The target is PTS galactitol transporter subunit IIB from Actinomycetes bacterium.

Target sequence (residues unprefixed): MNTEKNRKKKILCSCGTGIASCSFISSEIEKLLAENGVDAEIIKCRMSDINDYCRKVDLIISTAQLPPSIDKTKISGIPFITGNNLEETKEEILKFFGK

Starting antibody Fv (heavy chain H: and light chain L:, each numbered sequentially): VH: DVQLQESGPSLVKPSQTLSLTCSVTGDSITDGSWSWIRKFPGNRLEYMGYVTSRGKLYYNPSLKSRISITRDTSKNQYYLDLNSVTTEDTATYYCANAGYSYWGQGTLVTVSA VL: DIVLTQSPATLSVTPGNSVSLSCRASQSVTNILHWYQQKSHESPRLLIKYATSLQSGIPSRFRGRGRGTRFRLSINSVETEDFGMYFCQQEVTPPVTFGGGTKLEIK

Predicted structure:
């Protein structure tokens, strides 16, 4: 199975305490991806479920600290909330998808 | 259903290398992170280290020059080597996935002359 | 290293009564703290992840709470099957560390 190039990639969006923050961040990511022609599925989970979901995704965007044993590409979601370094964060996400 | 099982010697002499195998069924070791944990007499638990899905290693600093964790993805096994053991390494050794939902049964290793 | 101090070391209880077990961290572990049960001759059993998340198959009488440096595991109406050792574990900062355990025993 050709996983990296030939299938729809999945993003896990995880937030520590606020489901509203996850919904906002996932909406902003969807907008970014649509504007750049990227087709990816966004999955939301609470922090407590992260170990189960991280196996099923390609990229994690999280506002909370993660255990070091979670070995997936991680990008902080905090810039979407604060506005600080937001453009750099958007560029990092797009770079993950080859844009 | 994921299952883990430790195997290896139950008795090791001081200064030798303790070598253990964890056999994993029901999941691929390339799809997660896998750990070794030991329990000393007196109920003290010590996290020894892990290997991730991408092969990245973590070793507890207390063991750093003595511990090696490796894996064989074709056999779906990962391994613990602990060098230069002393009687203080006598413990029950467990393998577990990094989410800690699945543990092996544990194997007692006694280090004795 | 982050030290996890569990208290009491031993807790004697009559079945049917409720108990609360304490785990205190020497520095913040956020919510990256897990609770385990271990009965004699068994492997540890994960009860609670991330301070509050009850694992599948664990009875609802178990409840975790806390954040930062202070955590508790509560057992409402203790049953005879609940006796054994309880451990907390942090994995926010290496090395991963465990508490010294609380023995829950029949009064």
């Amino acid at each position: 199975m050709n996983t990296e190039k030939n299938r729809k990639k999945k993003i896990l969006c995880s937030c520590g305490t606020g489901i509203a923050s996850c919904s906002f961040i996932s909406s902003e990511i969807e907008k970014l991806l649509a504007e750049n022609g990227v087709d990816a599925e966004i999955i939301k989970c609470r922090m407590s479920d992260i170990n189960d979901y991280c196996r099923k995704v390609d990229l994690i965007i999280s506002t909370a600290q993660l255990p070091p044993s979670i070995d997936k590409t991680k990008i902080s979601g905090i810039p979407f909330i604060t506005g600080n370094n937001l453009e750099e964060t958007k560029e990092e996400i797009l770079k993950f998808f080859g844009k | 259903d994921v299952q883990l099982q430790e195997s290896g010697p139950s008795l090791v002499k001081p200064s030798q290398t303790l070598s253990l195998t964890c056999s994993v069924t029901g999941d691929s070791i390339t799809d997660g992170s896998w750990s070794w944990i030991r329990k000393f007499p007196g109920n003290r638990l010590e996290y020894m280290g892990y290997v991730t899905s991408r092969g990245k290693l973590y070793y507890n600093p207390s063991l750093k020059s003595r511990i090696s964790i490796t894996r064989d993805t074709s056999k779906n096994q990962y391994y613990l080597d602990l060098n230069s053991v002393t009687t203080e390494d006598t413990a029950t050794y467990y393998c577990a996935n990094a989410g800690y939902s699945y543990w092996g049964q544990g194997t007692l290793v006694t280090v004795s002359a | 290293d982050i030290v996890l101090t569990q208290s009491p070391a031993t807790l004697s209880v009559t079945p049917g009564n409720s108990v609360s077990l304490s785990c205190r961290a020497s520095q913040s572990v956020t919510n990256i703290l897990h609770w385990y049960q271990q009965k004699s001759h068994e492997s540890p059993r994960l009860l609670i992840k991330y301070a509050t998340s009850l694992q599948s198959g664990i009875p609802s009488r178990f409840r975790g709470r806390g954040r930062g440096t202070r955590f508790r595991l509560s057992i409402n109406s203790v049953e005879t099957e609940d006796f054994g050792m309880y451990f907390c574990q942090q994995e926010v900062t290496p090395p991963v560390t465990f508490g010294g355990g609380t023995k829950l025993e029949i009064k």

All structures and binding effects described here come from computational prediction, not from laboratory measurement.

## Variant 1

Problem: How do H:A98Q and L:V92I affect the starting design?

Solution: The variant ranks far better and becomes the template, the design that subsequent mutations build on and are compared with. In CDR-H3, H:Ala98 only grazes Ser69, whereas the longer, polar glutamine hydrogen-bonds to its backbone. L:Ile92 lies against Gln65, as valine does. Elsewhere, L:Ile32 trades Gln65 for Met47, and H:Arg54 loses one hydrogen bond to Asp71. The glutamine's bond plausibly helps, but neither mutation is tested alone.

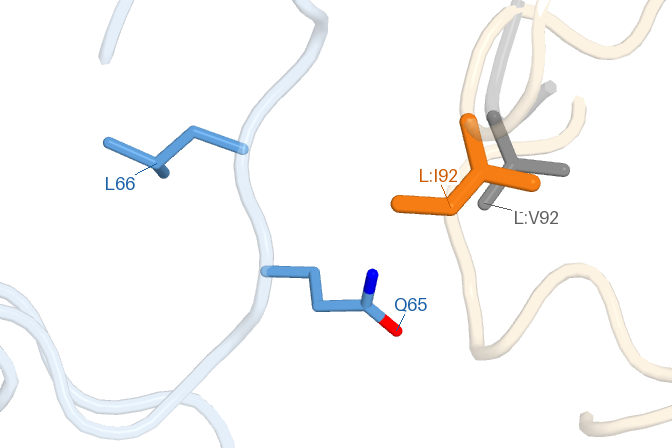
L:V92I near Gln65 and Leu66, with the old side chain gray, the new one orange and target residues blue. These views use one predicted model apiece and draw its polar contacts as dashes; the text follows the consensus of the predictions, so the two can differ.

## Variant 2

Problem: What follows from H:Y50F, L:I32L and L:E91F?

Solution: The trio ranks far worse. H:Phe50 still meets Ser69, and L:Phe91 still meets Pro67. In CDR-L1, however, L:Ile32 touches Met47, Leu66 and Pro67, while leucine retains only Pro67. Isoleucine's branching may fit this hydrophobic patch better, although removing the tyrosine hydroxyl or the glutamate charge could also matter.

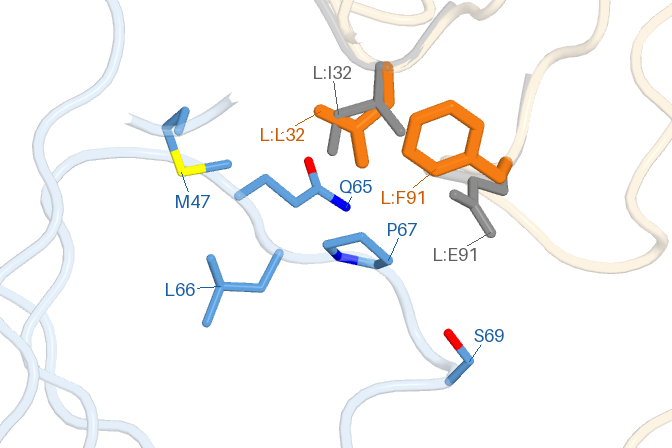
L:I32L and L:E91F with Met47, Gln65, Leu66, Pro67 and Ser69.

## Variant 3

Problem: What does glutamate do in both CDR1 loops, through H:D31E and L:N31E?

Solution: This pair comes out ahead in the prediction and becomes the template. L:Glu31 rests against Met47, which asparagine scarcely reaches. H:Glu31 lies along Arg55, replacing aspartate's salt bridge. Since the ranking improves without that bridge, the extra reach of one or both longer side chains may be what counts.

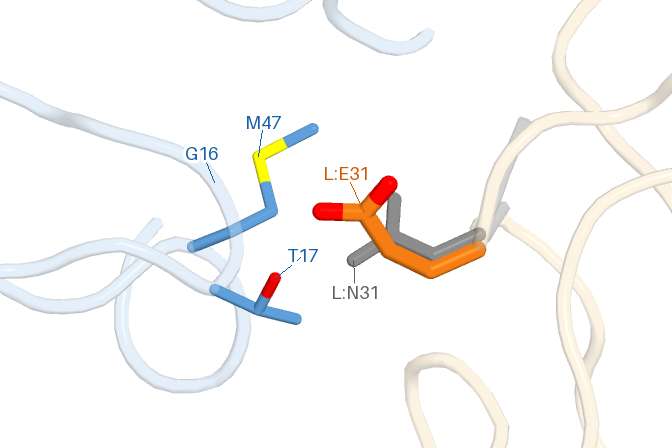
L:N31E beside Gly16, Thr17 and Met47.

## Variant 4

Problem: How does the template respond to H:S101G with L:T93R?

Solution: It ranks worse. Neither position, in CDR-H3 and CDR-L3 respectively, touches the target consistently before or after, so contacts offer no explanation. Glycine might loosen the heavy-chain loop.

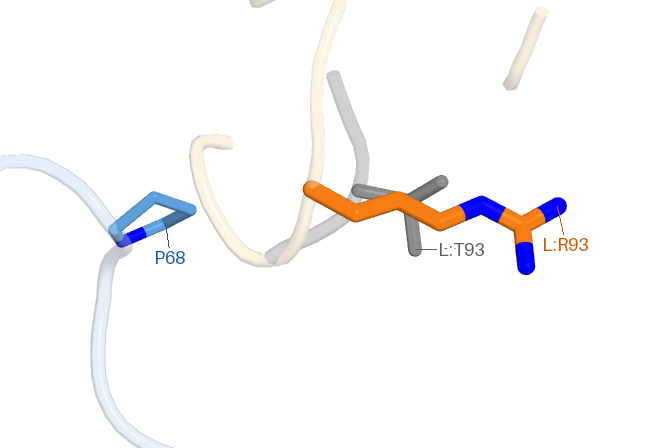
L:T93R and the target's Pro68.

## Variant 5

Problem: What is the effect of H:E31W, H:R54N and H:G99Q?

Solution: The combination is predicted to be highly damaging. H:Trp31 keeps contact with Arg55, and H:Gln99 settles against Asn51, which glycine hardly touches. But the shorter, neutral H:Asn54 gives up arginine's packing and hydrogen bond with Asp71. H:Thr52 also lets go of Asp71, and H:Gln98 leaves Ser69. New bonds to Asp71 from H:Ser53 and H:Gln98 apparently fail to compensate.

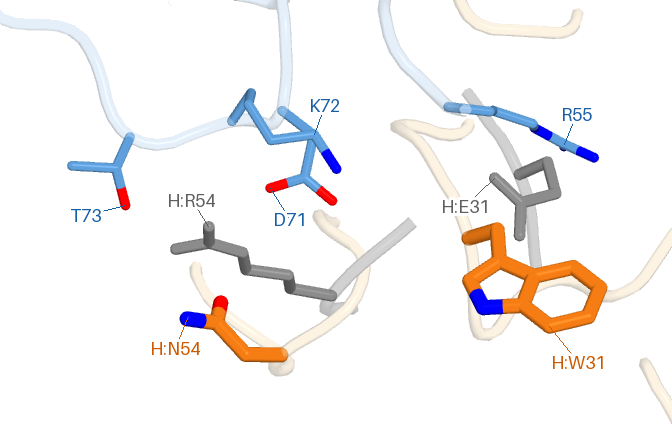
H:E31W and H:R54N with Arg55, Asp71, Lys72 and Thr73.

## Variant 6

Problem: Where do L:S53T and L:T93R leave the design?

Solution: It falls behind in the prediction. In CDR-L2, L:Thr53 preserves serine's hydrogen bond to Ser48 and adds packing there, while L:Arg93 finds no lasting partner. Meanwhile L:Tyr50 loses Pro67. Threonine's extra methyl may shift the loop enough to cost that contact.

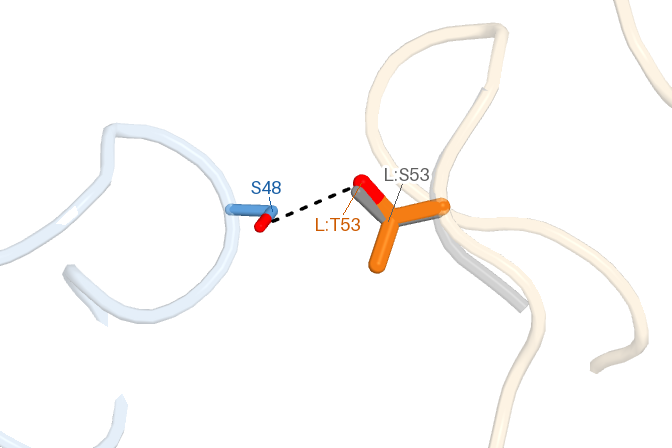
L:S53T next to Ser48.

## Variant 7

Problem: What happens with H:S33D and the framework mutation L:K49S?

Solution: The variant ranks far worse, with no reliable placement on the target. In the template, H:Ser33 sits against Ser69 and hydrogen-bonds to its backbone, whereas L:Lys49 only brushes Ser48. Aspartate normally cannot donate a hydrogen bond and would bring negative charge near Asp71, making it the likelier cause.

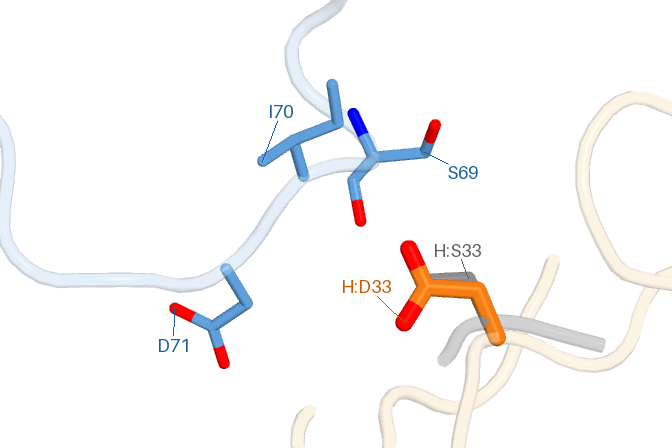
H:S33D overlaid on the template's pose, with Ser69, Ile70 and Asp71.

## Variant 8

Problem: How does leucine fare at three sites, through H:Y50L, L:I32L and L:Y50L?

Solution: The result comes out far behind, and its binding mode is uncertain. The template's L:Tyr50 spans Met47, Ser48, Ile50 and Pro67 and hydrogen-bonds to Asn51. L:Ile32 shares that patch, and H:Tyr50 covers Ser69. Leucine is hydrophobic too, but probably cannot reproduce the broad rings or isoleucine's shape.

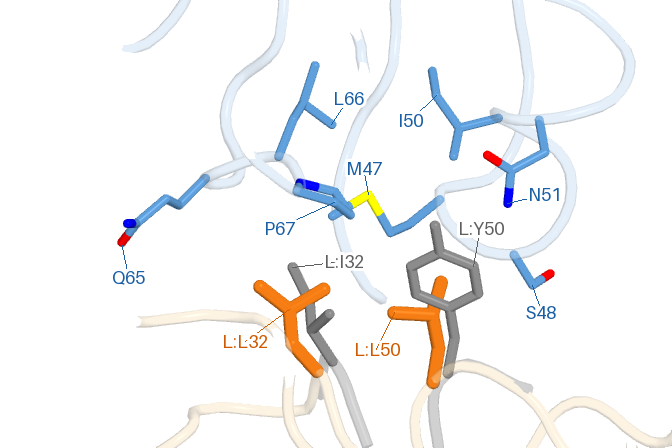
L:Y50L and L:I32L overlaid on the template's pose, with Met47, Ser48, Ile50, Asn51, Leu66 and Pro67.

## Variant 9

Problem: What do H:Q98Y and L:K49N bring?

Solution: They are predicted to be strongly damaging. H:Tyr98 exchanges glutamine's bond to Ser69 for packing on Asn51 and a bond to its backbone. L:Asn49 bonds to the backbone of Ser48, which lysine merely skims. These contacts look reasonable and do not explain the drop, though the rigid ring may fit less easily than glutamine.

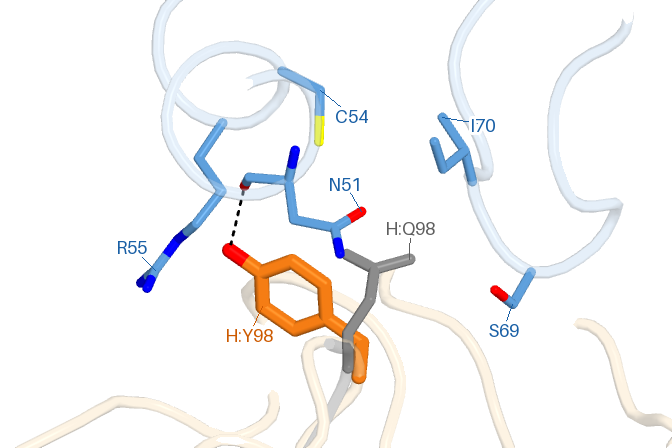
H:Q98Y among Asn51, Cys54, Arg55, Ser69 and Ile70.

## Variant 10

Problem: What if H:E31D and H:Q98A restore two starting residues?

Solution: The design ranks far worse. H:Asp31 makes a hydrogen bond to Arg55 through its own backbone in place of glutamate's packing, and H:Ala98 is too short to keep the Ser69 bond. The light-chain mutations evidently cannot sustain the ranking alone, so at least one of these heavy-chain positions matters.

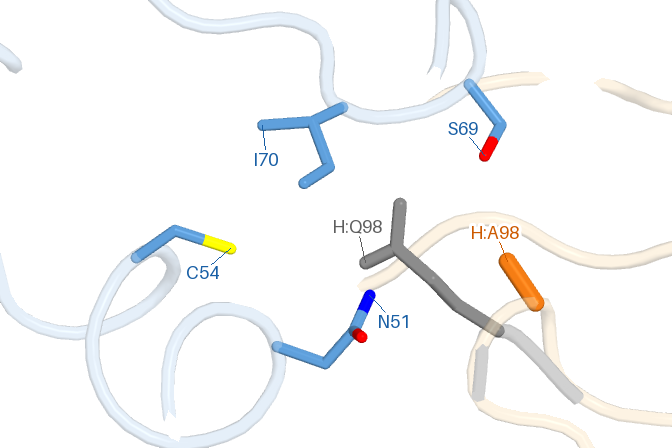
H:Q98A with Asn51, Cys54, Ser69 and Ile70.

## Variant 11

Problem: How are H:R54P and L:Y50K received?

Solution: The pair lands far behind in the prediction, without a dependable pose. Proline cannot supply H:Arg54's hydrogen bond to the Asp71 backbone and may distort CDR-H2. Lysine puts a flexible, charged chain where L:Tyr50 covers Met47, Ile50 and Pro67. Either could account for the loss.

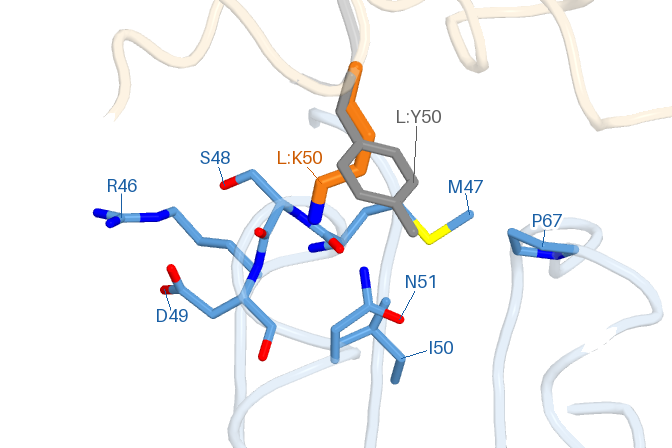
L:Y50K overlaid on the template's pose, with Met47, Ser48, Ile50, Asn51 and Pro67.

## Variant 12

Problem: What results from combining H:E31Q and H:Y50K?

Solution: A far worse ranking follows, and the model cannot place the antibody with confidence. Glutamine keeps H:Glu31's length but removes its negative charge beside Arg55. Lysine removes the ring resting on Ser69 and might bury an unpaired charge.

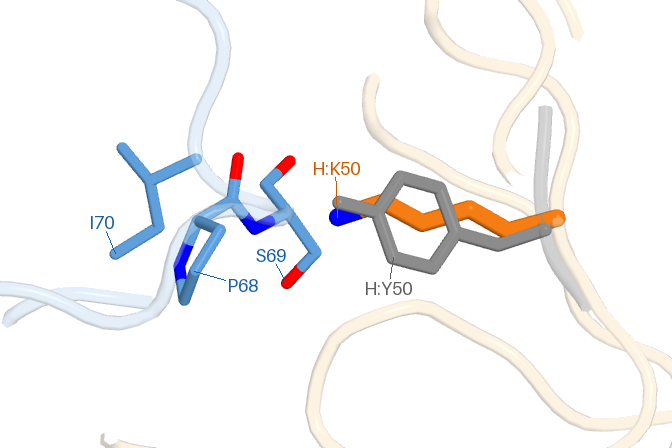
H:Y50K overlaid on the template's pose, with Pro68, Ser69 and Ile70.

## Variant 13

Problem: What do H:D27S, H:Y50F and H:G99S do together?

Solution: They are predicted to be severely damaging, leaving the pose unresolved. Serine cannot make H:Asp27's salt bridge with Arg55, and H:Ser99 adds a side chain where glycine just grazes Asn51. H:Phe50 lacks tyrosine's hydroxyl. It also appears in variant 2, which casts suspicion on it without isolating it.

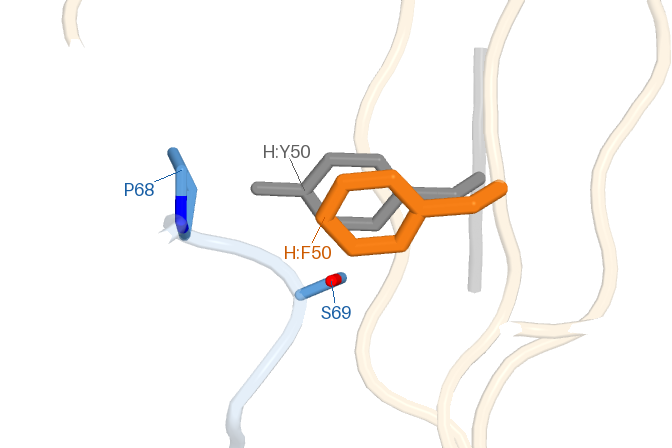
H:Y50F near Pro68 and Ser69.

## Variant 14

Problem: How does the design rank with H:E31R and H:R54L?

Solution: It ranks far worse. H:Arg31 brings a positive charge close to Arg55, where glutamate is complementary. H:Leu54 hardly reaches Asp71 and cannot replace arginine's hydrogen bond. L:Tyr50 also slips off Pro67. Both mutations seem to work against the target's local charges.

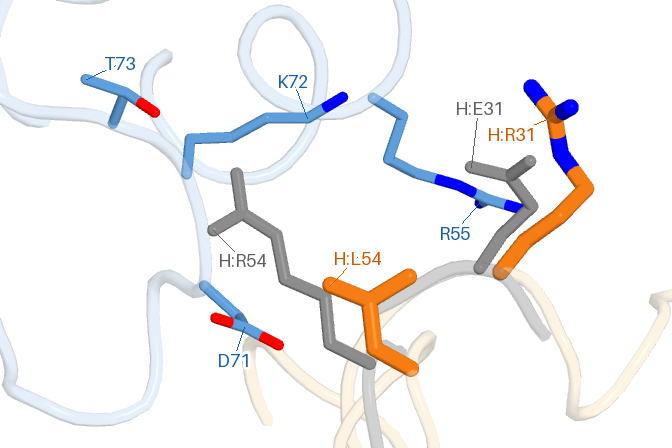
H:R54L and H:E31R with Arg55, Asp71, Lys72 and Thr73.

## Variant 15

Problem: What comes of H:D27Q, H:K56Y and L:E31F?

Solution: This variant trails far behind in the prediction, and no trustworthy pose emerges. Neutral glutamine removes H:Asp27's means of forming a salt bridge with Arg55. Rings replace H:Lys56, at the fringe of Asp71, and L:Glu31, against Met47. Lost charge pairing or added bulk could be responsible.

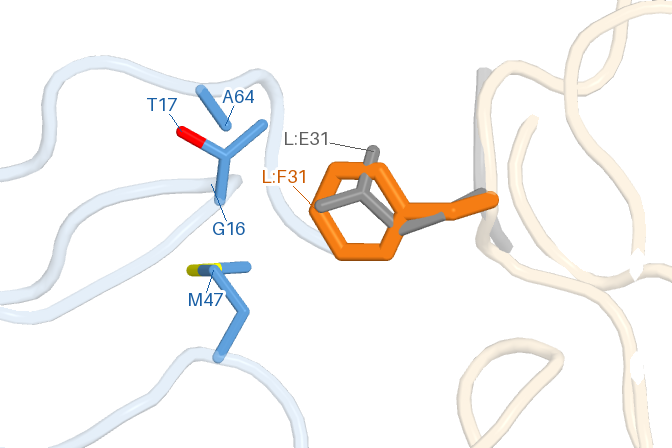
L:E31F with Gly16, Thr17, Met47 and Ala64.

## Variant 16

Problem: What changes with H:E31S and L:E31D?

Solution: The ranking is far worse. H:Ser31 only brushes Arg55, and L:Asp31 leaves Met47 for a faint contact with Thr17. Both side chains are shorter than glutamate and both lose their packing, which supports the idea from variant 3 that reach matters.

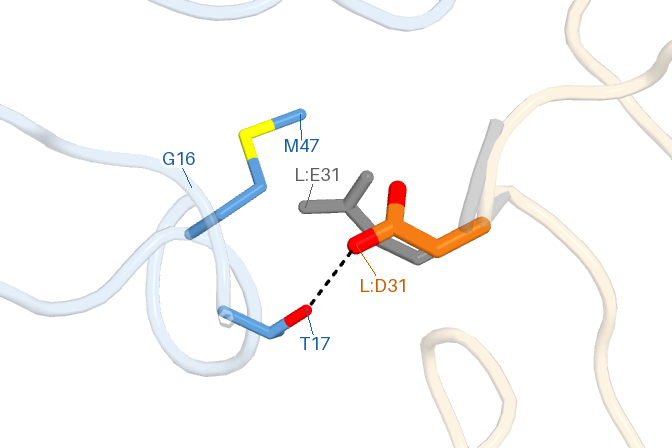
L:E31D beside Gly16, Thr17 and Met47.

## Variant 17

Problem: How do L:Y50F, L:T93R and L:P95L affect the template?

Solution: They are predicted to be advantageous, and this variant becomes the template. L:Phe50 retains Met47, Ser48, Ile50 and Pro67 but loses the hydrogen bond to Asn51. H:Gln98 switches from Ser69 to Asn51, perhaps taking the hydroxyl's place, and the backbone of L:Ile92 gains a bond to Gln65. L:Arg93 grazes Pro68, while position 95 stays clear of the target.

No single mutation can be credited. L:T93R also occurs in two variants that rank worse, so its own effect remains unclear.

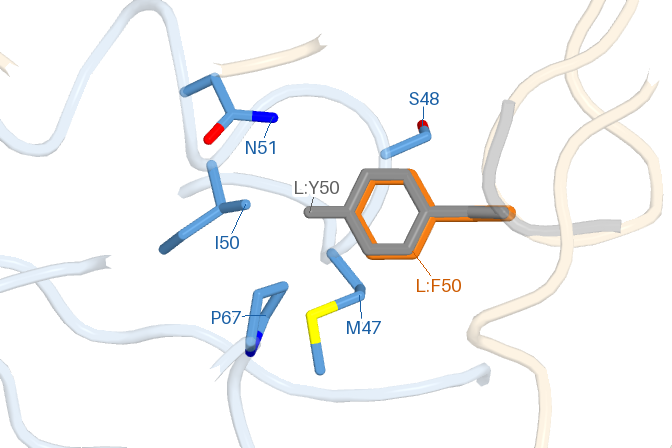
L:Y50F with Met47, Ser48, Ile50, Asn51 and Pro67.

## Variant 18

Problem: What happens when H:S101G is paired with L:S53T?

Solution: The pair comes out far behind in the prediction. Position H:101 remains out of contact, and L:Thr53 adds packing to serine's Ser48 bond. L:Lys49 gains contact with Ser48 and a salt bridge to Asp52. However, L:Phe50 loses Pro67, H:Ser33 loses its Ser69 packing, and H:Gln98 touches Asn51 without bonding. The repeated loss of Pro67, also seen in variant 6, suggests that threonine nudges the ring aside.

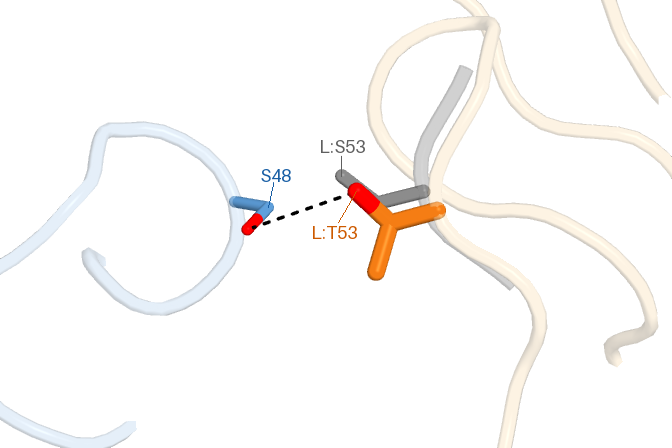
L:S53T beside Ser48.

## What the target favors

The best design is variant 17, which ranks far better than the start and has a confidently predicted interface. It carries H:D31E, H:A98Q, L:N31E, L:Y50F, L:V92I, L:T93R and L:P95L.

Its sequence: VH: DVQLQESGPSLVKPSQTLSLTCSVTGDSITEGSWSWIRKFPGNRLEYMGYVTSRGKLYYNPSLKSRISITRDTSKNQYYLDLNSVTTEDTATYYCANQGYSYWGQGTLVTVSA VL: DIVLTQSPATLSVTPGNSVSLSCRASQSVTEILHWYQQKSHESPRLLIKFATSLQSGIPSRFRGRGRGTRFRLSINSVETEDFGMYFCQQEIRPLVTFGGGTKLEIK

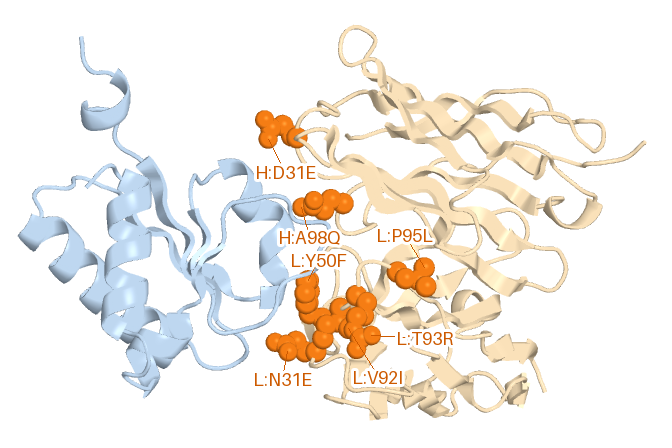
The final complex, with the target pale blue, the binder pale orange and side chains that differ from the start as orange spheres.

Because mutations are always combined, individual preferences are inferences. The predictions favor an aromatic ring at L:50 across Met47, Ser48, Ile50 and Pro67, with no hydroxyl required. Around it, L:Ile32 covers Leu66 and Pro67, L:Glu91 meets Pro67, L:Ile92 meets Gln65, L:Pro94 meets Pro68, and a small L:Ser53 bonds to Ser48.

On the heavy chain, they favor complementary charges: H:Asp27 for Arg55, and H:Arg54, supported by H:Thr52, for Asp71. Ser69 suits the small hydrogen-bonding H:Ser33 and the ring of H:Tyr50, while a flexible, polar H:Gln98 can reach either Ser69 or Asn51. Glutamate is preferred at position 31 of both chains, although neither is among the final model's main contacts.

The predictions discourage positive charge facing Arg55, an acid at H:33, removal of H:Asp27 or H:Arg54, and leucine or lysine in place of either ring at position 50. Even the modest mutations L:I32L, L:S53T, H:Y50F and H:S101G appear only in variants that rank worse.